# Mutations in a minibinder designed against bacterial FMN reductase

The target is a bacterial FMN reductase.

Target sequence: MKIIGLSGSIAGNKTRIAVNYTLKKIKELSPEMEVELVDLADYNMEFSDGRDYRDYTGDTKKLIEKLIQADAYVIGTPTYQSSIPGVLKNVFDLLPVDSFKDKVISIISTAGSEKHYLSAEYQLKPILYYMKAIVVPKYVFLEDKHYRAGEIVADEISFRLERLAQDTLDSIDSYKILLQRKEDSYDF

Starting minibinder: HDERDDIDRLLIRVIIYIRSEGIDAADMSDAELEEIIRAVQDEYGLEADDDEVSEIAAEVRALLQ

All structures described here, and every gain, loss or lack of change in affinity, are computational estimates rather than measurements.

## Glu3Ser/Ile12Leu/Ile18Leu

In the binder's first helix, Ile12 rests against the target's Ile134, Ser174, Tyr175 and Leu178, while Glu3 and Ile18 make no lasting contact. Predicted binding is weaker for this mutant, and the starting design remains the incumbent. Leu12 meets the same four residues and the other two positions stay uninvolved, so the contacts do not explain the loss.

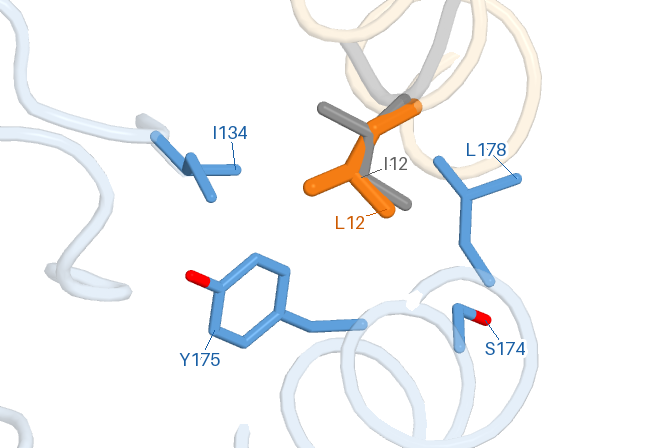
Ile12Leu beside target Ile134, Ser174, Tyr175 and Leu178, with the old side chain gray, the new one orange and the target's residues blue. Dashes in these pictures mark polar contacts in a single prediction; some don't hold up in repeat predictions, and the text doesn't count them.

## Leu63Phe

Leu63, in the binder's third helix, touches only the target's Arg181. The mutation is expected to enhance affinity and is carried forward. Phenylalanine keeps that contact and also reaches target Ser174, Ile177 and Leu178, so the larger ring probably buries nonpolar helix surface that leucine leaves uncovered.

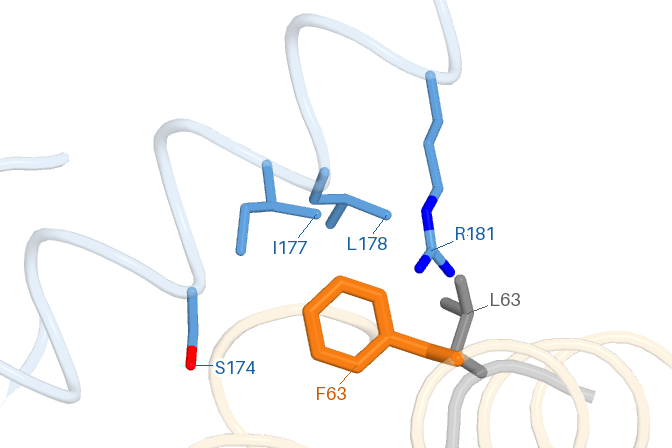
Leu63Phe with target Ser174, Ile177, Leu178 and Arg181.

## Ile16Val

Ile16, in the first helix, lies against the target's Ile134 and Ser171. The valine mutant comes out ahead in the prediction and becomes the incumbent. Val16 adds target Val136 to these partners, binder Ile15 now meets target Leu178, and binder Arg19 forms a salt bridge with target Asp170, although binder Asp8 loses its packing on target Lys182. Removing one carbon may let the helix settle more snugly.

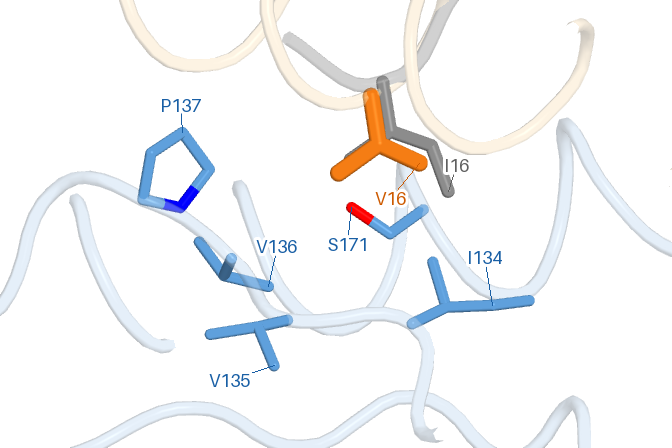
Ile16Val with target Ile134, Val136 and Ser171.

## Asp5Leu/Ile12Phe/Ile15Ala/Glu43Ala

Binder Asp5 grazes target Lys182, Ile12 and Ile15 share target Leu178, and Glu43, in the second helix, leans on target Tyr129. The combination is predicted to be strongly deleterious and is discarded. No reliable complex emerges. Crowding by Phe12 and lost packing at Ala15 are plausible causes, but neither is isolated.

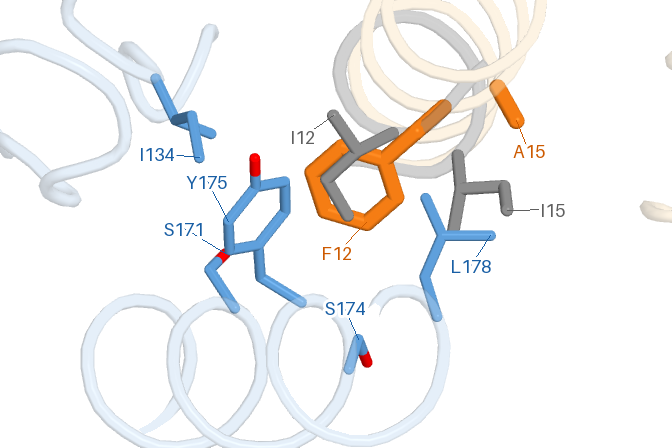
Ile12Phe and Ile15Ala near target Ile134, Tyr175 and Leu178.

## Arg9Ile/Ile15Leu/Glu21Leu

Along the first helix, Arg9 sits near the like charge of target Lys101, Ile15 touches target Leu178, and Glu21 lies against target Lys138. This mutant is a much poorer predicted binder, so the incumbent stands. Its placement is too uncertain to yield contacts. Trading two charges for hydrophobic groups may suit this lysine-bearing surface badly.

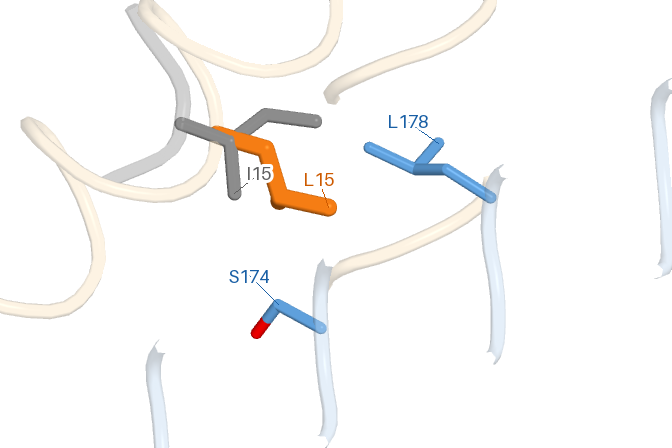
Ile15Leu with target Ser174 and Leu178.

## Asp8Tyr/Ser20Glu/Glu21Gln

Binder Asp8 forms a salt bridge with target Lys182. Binder Ser20 touches target Pro137 and hydrogen-bonds to the backbone of Lys138, the residue that binder Glu21 also meets. Predicted binding is far weaker, and the mutations are dropped. The binder cannot be positioned with confidence. Tyrosine necessarily forfeits the salt bridge, and Glu20 might be repelled by target Asp167.

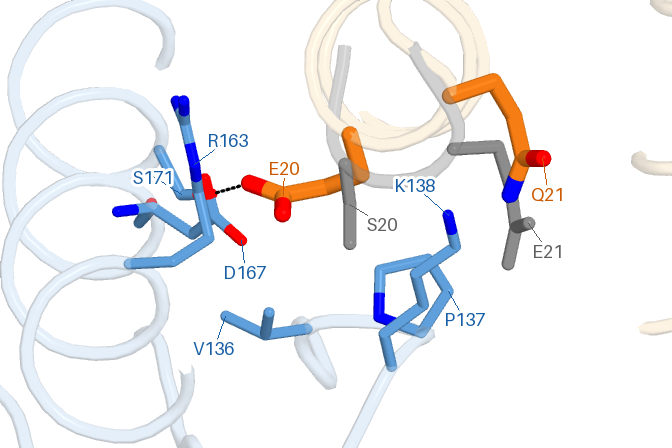
Ser20Glu and Glu21Gln near target Pro137, Lys138 and Asp167.

## Glu43Gln

Glu43 of the binder's second helix rests on target Tyr129. Removing its charge is predicted to be neutral, and the incumbent is retained. Glutamine packs against the same tyrosine, suggesting that this contact does not depend on charge.

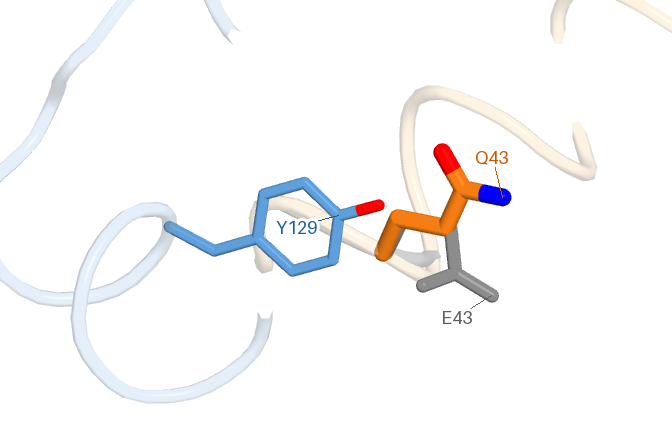
Glu43Gln with target Tyr129.

## Arg9Gly/Ile12Met/Arg13Gln/Tyr44Trp

Binder Arg9 lies near target Lys101, and Ile12 occupies the patch around target Leu178. Binder Arg13 pairs with target Asp102, touches Ile134 and hydrogen-bonds to the backbone of Lys132 and Ala133. Binder Tyr44 contacts target Tyr129 and bonds to the Val135 backbone. The set is expected to reduce affinity sharply and is not kept.

Met12 preserves its contacts, but Gly9 has none, Gln13 holds only the target's Val135 backbone, and Trp44 merely brushes target Tyr129. Binder Ile15, Arg19 and Ser20 also lose interactions. Glycine may weaken the helix and tryptophan may fit poorly, though their effects cannot be separated.

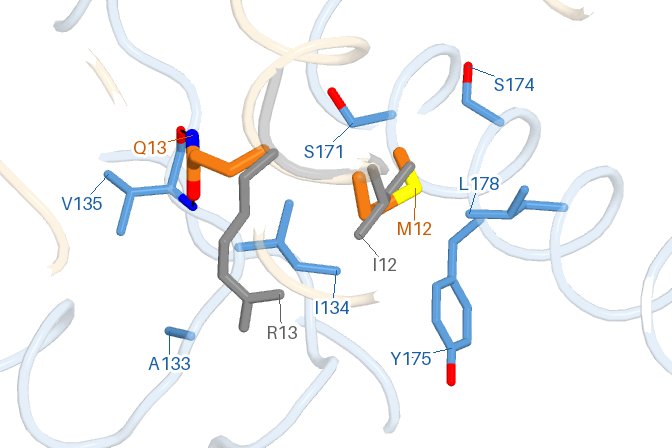
Ile12Met and Arg13Gln with target Ile134, Val135, Tyr175 and Leu178.

## Arg13Gln/Ser20Val/Ile23Leu

Binder Arg13 engages target Asp102 and the loop from Lys132 to Ile134, while binder Ser20 meets target Pro137 and Lys138. Ile23, in a binder loop, has no stable partner. The mutant is a better predicted binder and becomes the incumbent.

Gln13 again bonds to the target's Val135 backbone, Val20 packs against target Pro137, Lys138 and Asp167, and Leu23 stays uninvolved. Binder Asp5 gains salt bridges to target Lys101 and Lys132, and binder Arg9 bonds to the target's Tyr129 backbone, while binder Ile15 and Val16 each lose a contact. No single mutation can be credited, but Arg13 appears dispensable.

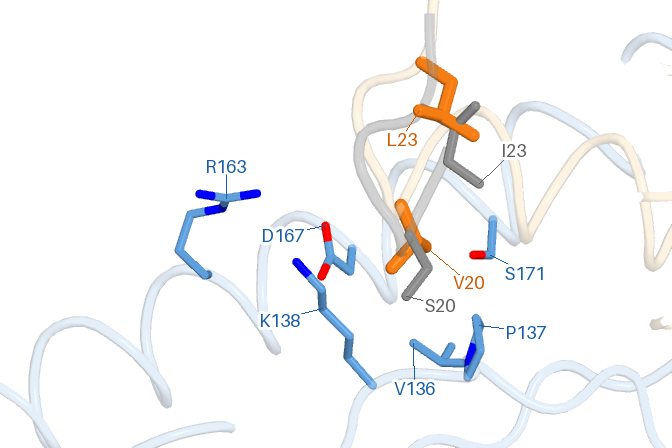
Ser20Val and Ile23Leu, with target Pro137, Lys138 and Asp167.

## Glu21Met/Glu34Arg/Glu43Gln

Binder Glu21 now forms a salt bridge with target Lys138, and Glu34, in the second helix, makes no regular contact. Binder Glu43 packs and hydrogen-bonds with target Tyr129, close to the like-charged Glu121. Predicted binding is essentially unchanged, so the incumbent stays.

Met21 lies across target Pro137 and Lys138, Gln43 keeps both tyrosine interactions without the repulsion, and Arg34 finds no partner. Any gains may be offset by lost interactions, including those of binder Tyr44 with target Val135.

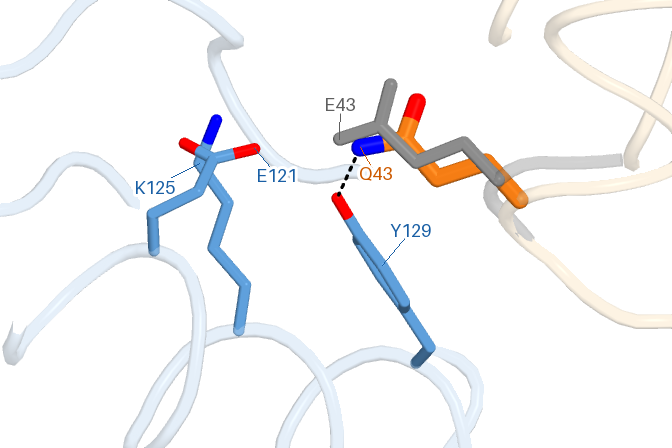
Glu43Gln with target Glu121, Lys125 and Tyr129.

## Asp5Gly/Ile12Thr/Val20Ala/Phe63Ala

Binder Asp5 bridges target Lys101 and Lys132. Binder Ile12 and Phe63 both cover the target helix around Leu178, and Val20 sits by target Pro137. This mutant falls far behind in the prediction and is set aside. Gly5 loses both salt bridges, Thr12 loses target Ser174, Ala20 keeps only target Pro137, and Ala63 scarcely reaches the helix. Shrinking so many interface side chains probably leaves too little surface buried.

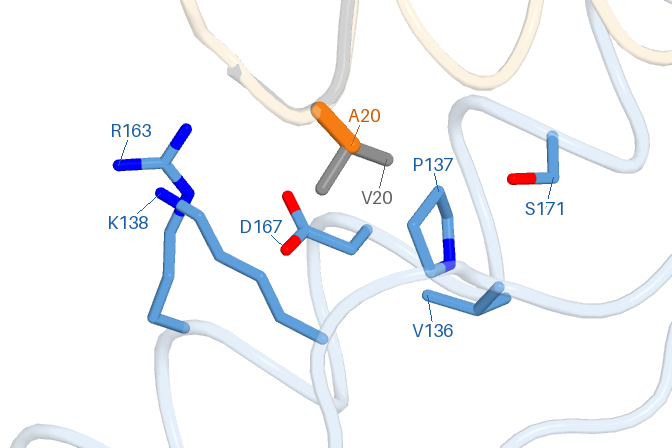
Val20Ala near target Pro137, Lys138 and Asp167.

## Glu21Gln

Binder Glu21 pairs with target Lys138. The mutation is expected to leave affinity about the same and is not adopted. Gln21 makes only marginal contact with the lysine, which suggests that the salt bridge contributes little, perhaps because water competes for both charges.

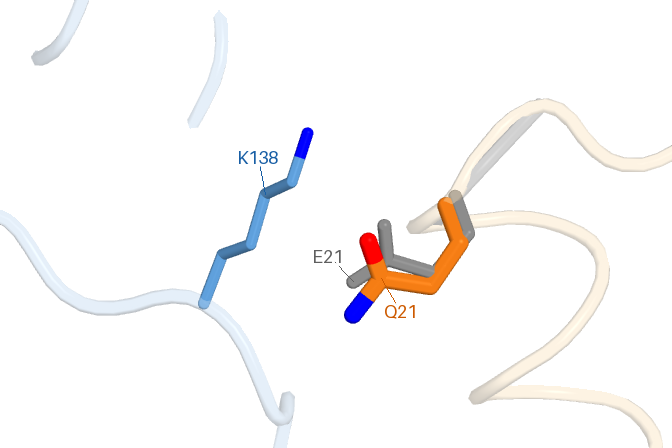
Glu21Gln with target Lys138.

## Ile12Leu/Glu21Met/Glu43Gln/Glu47Pro

Binder Ile12 sits between the target's Ile134 loop and Leu178 helix. Binder Glu21 and Glu43 engage target Lys138 and Tyr129 respectively, and Glu47 occupies a loop with no lasting contact. Together the mutations are predicted to be beneficial, and all are kept.

Leu12 retains the same partners, Met21 packs on target Pro137 and Lys138, and Gln43 holds target Tyr129. Binder Arg9 gains a salt bridge to target Asp102, while binder Asp5 and Arg19 each lose one. Pro47 does not engage the target but may stiffen its loop. Because Ile12Leu also appears in a weaker predicted binder, and Glu21Met/Glu43Gln in a neutral mutant, the gain may depend on the proline or on context.

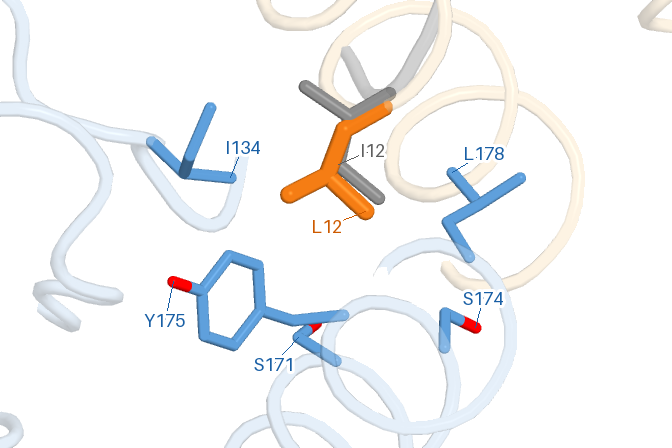
Ile12Leu with target Ile134, Ser174, Tyr175 and Leu178.

## Asp5Glu/Leu10Val/Val60Ala

Binder Asp5 pairs with target Lys101, whereas Leu10 and Val60, in the first and third helices, have no steady target partner. Predicted binding is stronger, making this mutant the incumbent. Glu5 keeps the salt bridge and the other two remain uninvolved. The contacts offer no explanation, although packing within the binder may change.

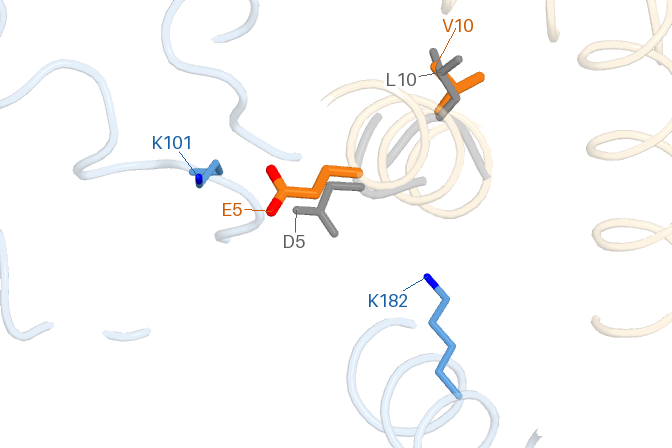
Asp5Glu and Leu10Val, with target Lys101 and Lys182.

## His1Ser/Val20Ser/Asp50Glu

Binder Val20 touches target Val136, Pro137, Lys138 and Asp167. His1, at the N-terminus, and Asp50, in the third helix, make no persistent contact. The mutant comes out level in the prediction, and the incumbent is retained. Ser20 still meets target Pro137 and gains hydrogen bonds to target Asp167 and, through its backbone, Arg163. These may compensate for the lost packing. Ser1 and Glu50 remain uninvolved.

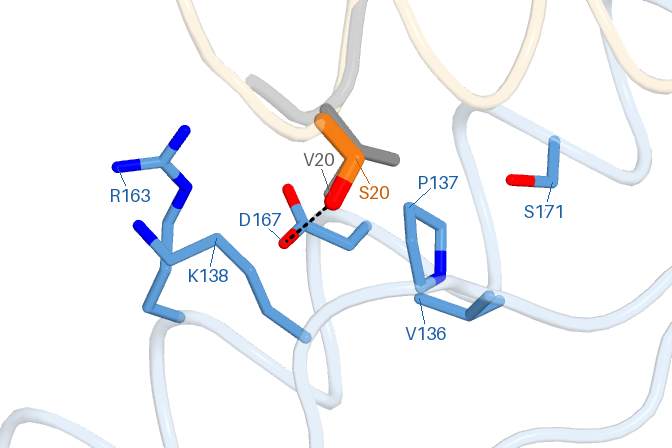
Val20Ser with target Pro137, Arg163 and Asp167.

## The resulting design

The best design overall carries Asp5Glu/Leu10Val/Ile12Leu/Arg13Gln/Ile16Val/Ser20Val/Glu21Met/Ile23Leu/Glu43Gln/Glu47Pro/Val60Ala/Leu63Phe. Its interface is modelled with confidence, and its predicted binding is far stronger than that of the starting design.

Final sequence: HDEREDIDRVLLQVIVYIRVMGLDAADMSDAELEEIIRAVQDQYGLPADDDEVSEIAAEARAFLQ

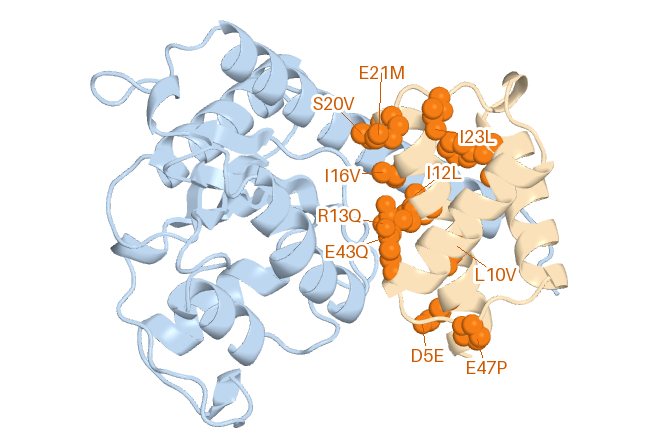
The final complex, with the target pale blue, the binder pale orange and side chains that differ from the start as orange spheres.

## What the predictions favor

The predictions favor a hydrophobic binder face covering the target's Ile134 to Pro137 loop and the helix around Leu178. The clearest evidence, from single mutations, supports phenylalanine at binder position 63 and the compact valine at 16. Binder positions 11, 12 and 15 complete this face with leucine or isoleucine, and Tyr17 rests on target Pro137. Position 20 accommodates valine or serine.

Around this core, the modelled binder matches the target's charges, with Glu5 on target Lys101, Asp8 on target Lys182 and Arg9 on target Asp102. Binder Gln13, Arg19 and Tyr44 supply hydrogen bonds, largely to the target backbone. Negative charge seems unnecessary at binder positions 21 and 43.

The predictions disfavor shrinking several interface side chains at once. Glycine in the first helix, phenylalanine at 12, glutamate at 20, tryptophan at 44 and loss of charge at 8 or 9 also merit caution, although each appears only alongside other mutations in much poorer predicted binders.